# A nanobody against the molecular chaperone Tir

The surface we are looking at, on the bacterial molecular chaperone Tir, is a stretch of beta strands bordered by helices, where hydrophobic side chains mingle with acidic ones. Our binder, a nanobody, covers it mostly with its CDR loops.

Here is the target: MSEYFNRVKDYLMDLEYRIVTEDAAEELVVIEKEEDGISNVVIDCEDSIVIIEGLLFEMNAGSADIFKSLLMKNREVVHGAFALDETGKRVIFRDTLQLENLDLNELEASLNSLKLVLSEYSAELIEFSKA

And here is the starting nanobody: DVQLVESGGGLVQPGGSLRLSCAASGFTFSSYDMGWFRQAPGKEREFIGAITAQLGAAYYEVSEKGRFTISRDNSKNTLYLQMNSLRPEDTAVYYCAAILHWRDPSRAAYWGQGTLVTVSS

In silico complex, binder last:
């Protein structure tokens, strides 16, 4: 278990997230904070980076209008971005941070960005999930 | 005391439809992605799909062909699976689960005991 993974876990607890599960072999935790609308968010330490991923929805058929809207919203997202996963069907929130010199403020900023995305865009994202 | 109780299983003819329910208690249902799994005799348990906690958006195992629809009603703490165009290969015990790890849905906090679905001509 790397020194970086332990530091990330300590930061998450300082930010008052609950670690709901841990996979020490993969250096991965799943977090939640109900009051912020954060649930089932994966924090994954890989090589020299930490990956933050939240699954938002899966597209049924996808459309150019939905992709365009998500790309335009990415200019408004302070940290991280909307992205598609490897299947091309699942829309996720994804951010990556460098583990070297990672501090509490950087991790907090990324998670606060997700919190803002959920609070500001949830109604529209729900509509996209039905299309 | 956490409980997940599936219901709605039974015998159905090929081409038929069936709606499964999963009643949840003892935990904050609205905080979990909720999922459906199945296990045919002699096979490994397989993921069917799940539905996200906050947006209520369903996602499915990659090979799913659109015959199944997952929904949830957080006001009733209930998860649903609508199965259409059923085939004998869908015969299995169906389980609901509270998903902790959407990148690996087999990582679940709570499991139901299952409900048997038999599709027979």
């Amino acid at each position: 278990m790397s020194e970086y993974f332990n530091r990330v876990k300590d930061y998450l607890m300082d930010l008052e997230y609950r670690i709901v599960t841990e996979d020490a072999a993969e250096e991965l935790v799943v977090i939640e904070k109900e009051e912020d609308g954060i649930s089932n968010v994966v924090i994954d330490c890989e090589d020299s980076i930490v990956i933050i991923e939240g699954l938002l929805f899966e597209m049924n058929a996808g459309s150019a209008d939905i992709f365009k809207s998500l790309l335009m919203k990415n200019r408004e997202v302070v940290h991280g971005a909307f992205a598609l996963d490897e299947t091309g069907k699942r829309v996720i929130f994804r951010d990556t941070l460098q583990l070297e010199n990672l501090d509490l403020n950087e991790l907090e900023a990324s998670l606060n960005s997700l919190k803002l995305v959920l609070s500001e865009y949830s109604a529209e994202l729900i509509e996209f999930s039905k299309a | 005391d956490v409980q997940l109780v599936e219901s709605g299983g039974g015998l159905v003819q090929p081409g038929g439809s069936l709606r499964l329910s999963c009643a949840a208690s003892g935990f904050t249902f609205s905080s979990y992605d909720m999922g459906w799994f199945r296990q045919a005799p002699g096979k490994e348990r397989e993921f069917i799909g799940a539905i996200t906690a906050q947006l209520g958006a369903a996602y499915y195992e990659v090979s799913e062909k659109g015959r199944f629809t997952i929904s949830r009603d957080n006001s009733k703490n209930t998860l649903y699976l609508q199965m259409n165009s059923l085939r004998p290969e869908d015969t299995a015990v169906y389980y609901c689960a509270a998903i902790l790890h959407w990148r690996d849905p087999s990582r679940a906090a709570y499991w139901g005991q299952g409900t048997l679905v038999t599709v027979s001509s």

All structures and outcomes here are computed rather than measured, so real binding may differ. Residues are numbered sequentially along each chain, without an antibody scheme. Each variant is built on the working design, the best so far, and compared with it.

## W102R

In the presence of W102R, predicted binding appears greatly diminished. This CDR3 tryptophan lies across the target's N40, V42, E53, G54, L55 and I92, and hydrogen-bonds with N40. With arginine, the binder cannot be placed reliably. Presumably a flexible, charged chain is a poor substitute for a broad ring.

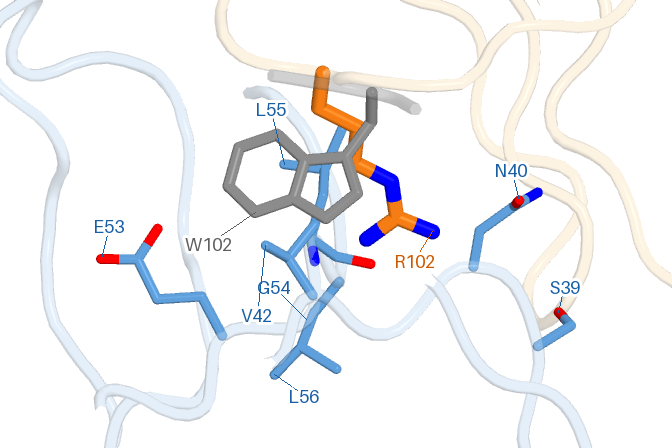
W102R, old side chain in gray and new in orange, with target residues including N40, V42 and L55 in blue. These views use one predicted model apiece and draw its polar contacts as dashes; the description keeps to bonds found in a majority of the models.

## Y59F/R103K

The predicted affinity of Y59F/R103K comes out behind the working design. In CDR2, phenylalanine keeps tyrosine's packing against target L55 and E58. In CDR3, arginine rests on target V42 and forms salt bridges with D44 and E53, whereas lysine holds only E53. The binder's framework Y60 also loses its backbone hydrogen bond to target E58. We might suspect the lysine, but neither replacement is tested alone.

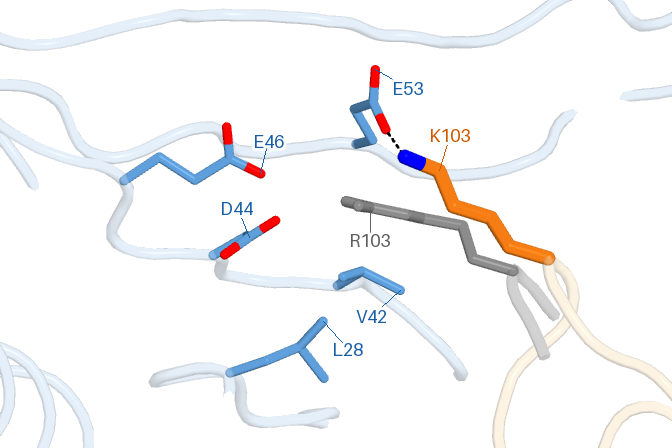
R103K beside target V42, D44 and E53.

## R103D

If R103D is applied, binding is expected to drop steeply, and no dependable complex emerges. Aspartate puts a negative charge where arginine pairs with the target's D44 and E53, so repulsion plausibly adds to the loss of those salt bridges.

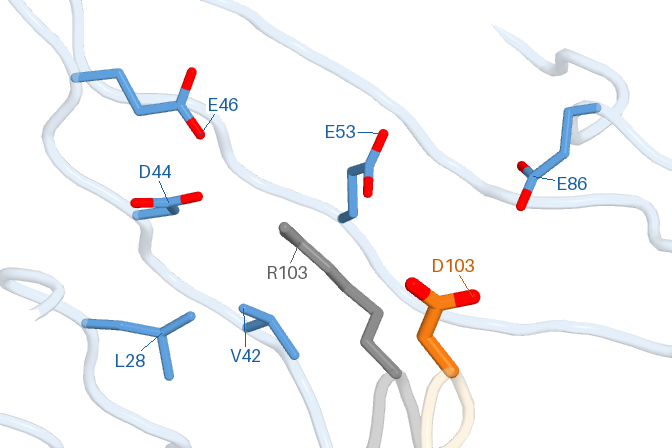
R103D with target D44, E46 and E53.

## R103S

The computed verdict on R103S is sharply reduced binding. Serine is small and neutral, yet the binder's placement is again uncertain. This suggests that losing arginine's reach and positive charge is damaging even without repulsion.

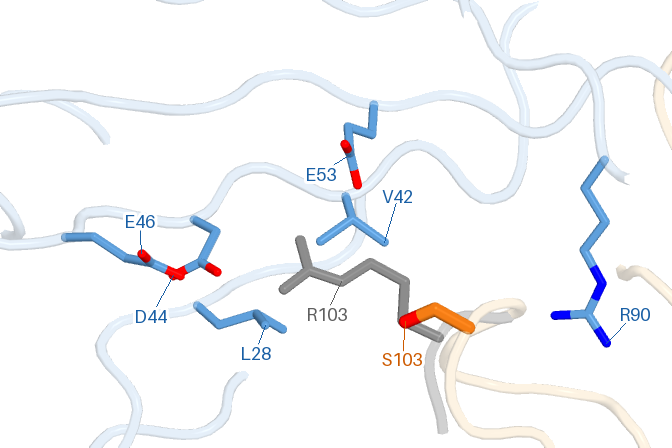
R103S near target V42, D44 and E53.

## T52D

We change the binder by T52D, and what follows for modelled binding is impairment. This CDR2 threonine sits against target L55, while aspartate only grazes target L55 and L56. A carboxylate probably makes a poor neighbor for these leucines.

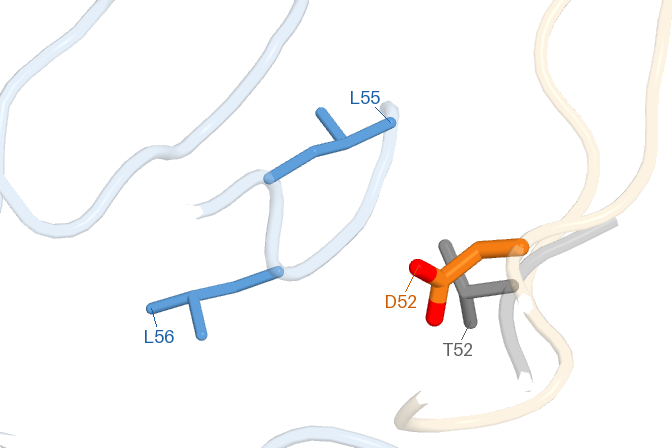
T52D alongside target L55 and L56.

## W102A

Set against the working design, W102A is predicted to bind far worse. Alanine removes the ring that spans the target's strands, and no trustworthy bound arrangement remains. Since no charge is introduced, the tryptophan itself seems to be what matters.

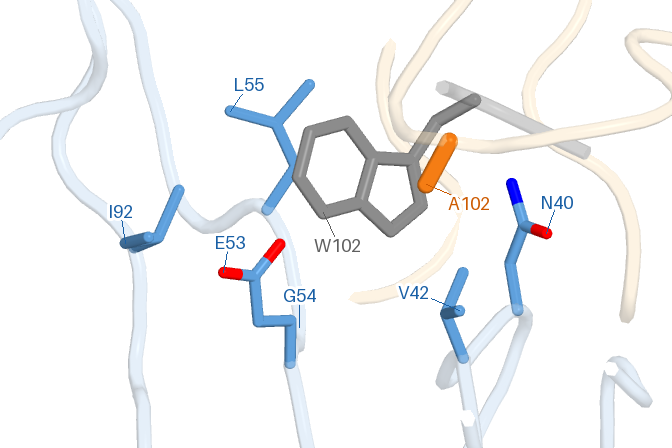
W102A with target N40, L55 and I92.

## R103N

With R103N present, modelled binding appears much weaker, and we have no reliable complex to inspect. Asparagine can donate hydrogen bonds, but it is short and uncharged. Polarity alone apparently does not satisfy the target's D44 and E53.

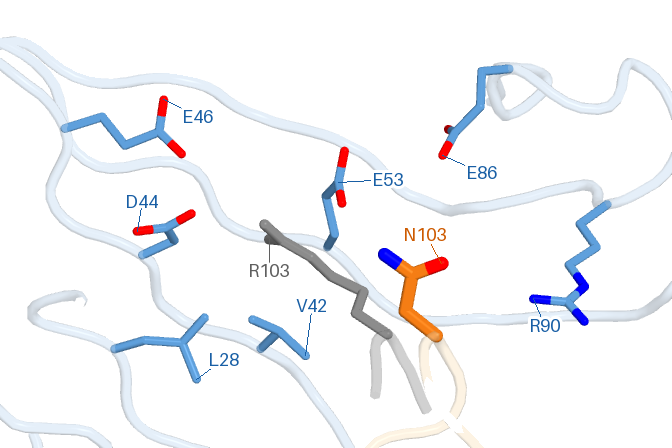
R103N near target V42, D44 and E53.

## Y32F

The predicted affinity of Y32F comes out ahead, and this becomes our working design. The CDR1 tyrosine only brushes target R18, and phenylalanine, lacking the hydroxyl, makes no lasting contact. Meanwhile, binder R103 trades its salt bridge with target D44 for one with E86. These contacts do not readily explain the gain.

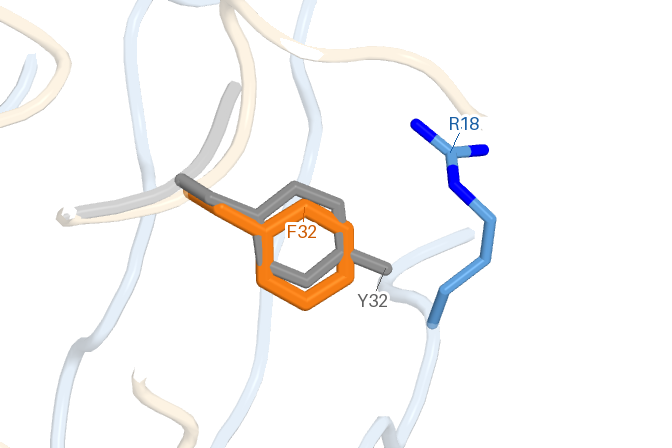
Y32F with target R18.

## H101N

If we apply H101N, binding is expected to go up, so we carry it forward with Y32F. In CDR3, histidine touches target L28, V30 and V42, while the smaller asparagine keeps only V30. Next door, binder R103 now settles onto V42 and returns from E86 to D44. Perhaps the smaller neighbor leaves the arginine more room.

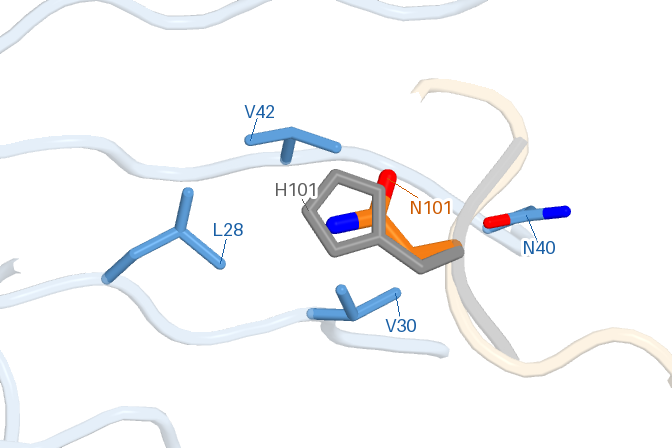
H101N beside target L28, V30 and V42.

## W102H

The verdict on W102H is a large predicted loss of binding. Histidine still meets target E53 and L55, but gives up tryptophan's other packing and its hydrogen bonds with N40. That target asparagine now bonds to the backbones of binder I99 and L100, and lets go of binder D33. A smaller aromatic ring seems unable to fill the site.

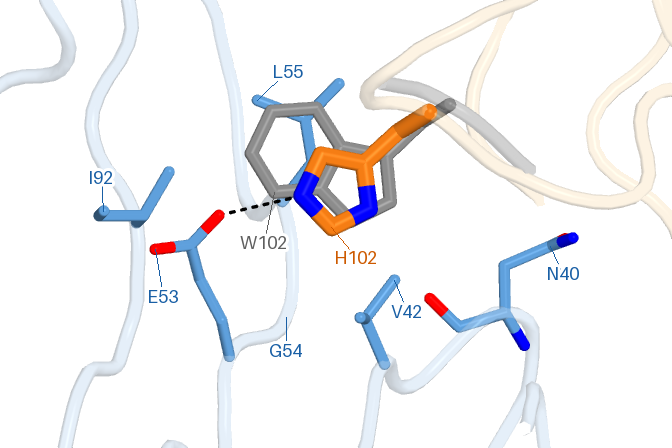
W102H with target N40, E53 and L55.

## Y59N

The binder is changed by Y59N, and predicted binding suffers badly. Tyrosine lies against target L55 and E58, whereas asparagine hardly reaches E58. Binder T52 and A57 lose their packing on target L55 and F57, and binder Y60 its hydrogen bond to E58. New contacts elsewhere, including binder S31 with target E32, do not compensate. The ring may help seat the whole CDR2 loop.

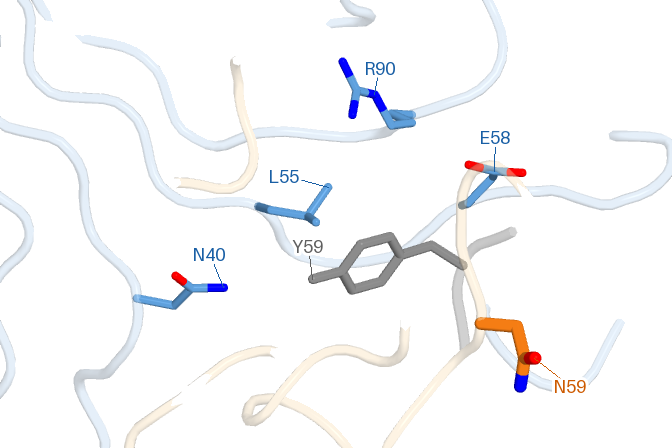
Y59N near target L55, E58 and R90.

## I99L/W102Q

Compared with the working design, I99L/W102Q is judged far worse in predicted binding. At CDR3 position 99, either side chain merely skims target N40. Glutamine at 102 touches target V42 and L55 and hydrogen-bonds to the E53 backbone, but loses tryptophan's hold on N40 and I92. Binder Y60 also loses its bonds to target E58 and R90, and binder N101 leaves V30. Earlier variants make W102Q the likelier cause, though we cannot separate the pair.

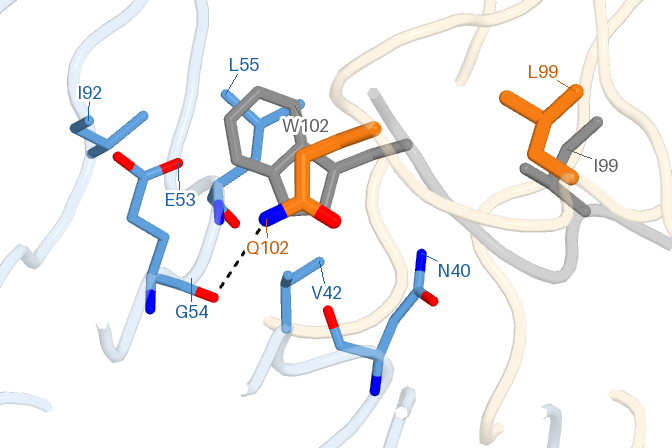
I99L/W102Q with target N40, V42, E53 and L55.

## L100N

In the presence of L100N, computed binding appears greatly diminished. Like the CDR3 leucine, asparagine contacts target T21, and it even adds a hydrogen bond there. Binder S31 and I99 gain hydrogen bonds to target E32 and N40, while binder Y60 loses its bond to R90. The contacts alone hardly explain so large a loss, although stripping water from an amide may cost more than the new bonds repay.

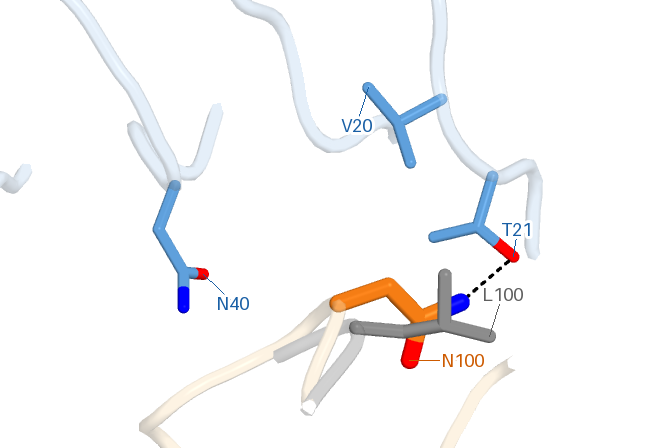
L100N beside target V20, T21 and N40.

## Y59W/R107S

The modelled affinity of Y59W/R107S comes out behind. Tryptophan preserves the packing on target L55 and E58 and extends to R90, and binder Q54 gains a hydrogen bond to the target's G37 backbone. In CDR3, however, serine forfeits arginine's salt bridge with target D23. That loss is a plausible cause, but the bulkier ring could also contribute.

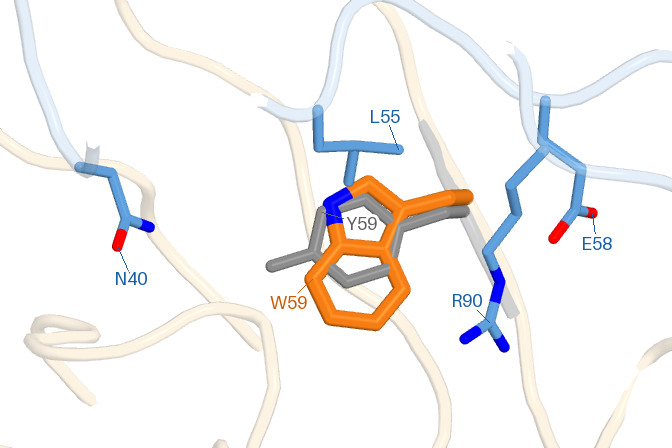
Y59W with target L55, E58 and R90.

## D33F/Q54N

If D33F/Q54N is applied, binding is predicted to rise, and we keep both replacements. In CDR1, aspartate hydrogen-bonds to target N40, whereas phenylalanine spreads over target S39, N40 and L55, and the binder's I99 backbone picks up a bond to N40. In CDR2, glutamine bonds to the target's S39 backbone and touches L118, while the shorter asparagine rests on G37 and bonds to its backbone. Broader nonpolar cover, with N40 still satisfied, may explain the gain, but we cannot credit either replacement alone.

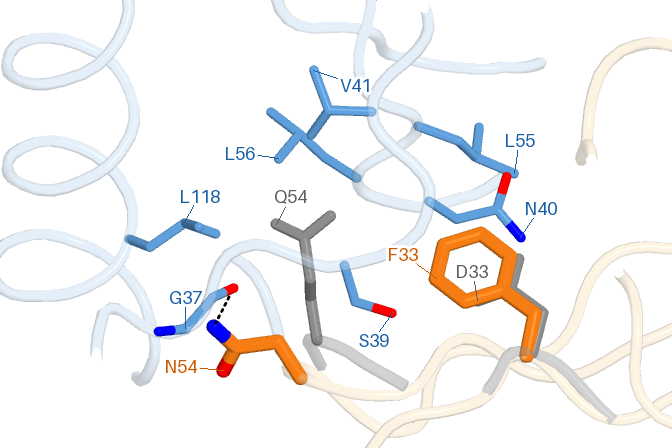
D33F/Q54N among target G37, S39, N40 and L55.

## Y32F/D33F/Q54N/H101N

The best design overall carries these four replacements. It is predicted to bind far better than the starting nanobody, with a confidently modelled interface.

Here is its sequence: DVQLVESGGGLVQPGGSLRLSCAASGFTFSSFFMGWFRQAPGKEREFIGAITANLGAAYYEVSEKGRFTISRDNSKNTLYLQMNSLRPEDTAVYYCAAILNWRDPSRAAYWGQGTLVTVSS

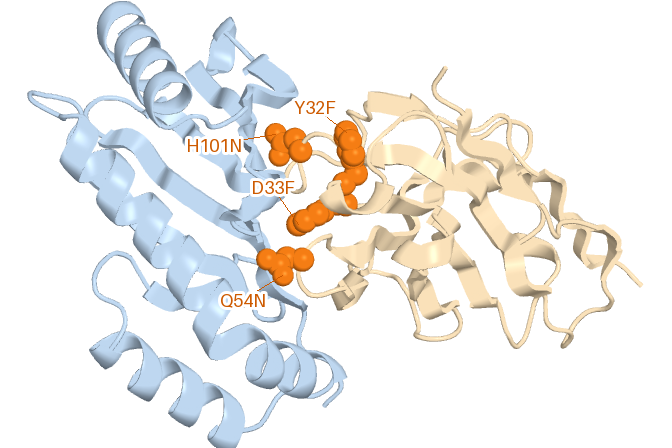
The whole complex, target in pale blue and binder in pale orange, with the Y32F/D33F/Q54N/H101N side chains as orange spheres.

So what does this target want? Above all, the predictions favor tryptophan at binder position 102, lying across the strands, and arginine at 103, reaching the target's D44 and E53. Around them, they favor an aromatic ring at 59, leucine at 100, threonine at 52, and possibly arginine at 107, facing target D23. They also prefer phenylalanine at 32, a compact asparagine at 101, and F33 together with N54.

They argue against shrinking the anchors at 102 and 103, bringing negative charge to the target's acidic cluster or its leucines, and trading the packing at 59 or 100 for a small polar side chain, even one that adds a hydrogen bond.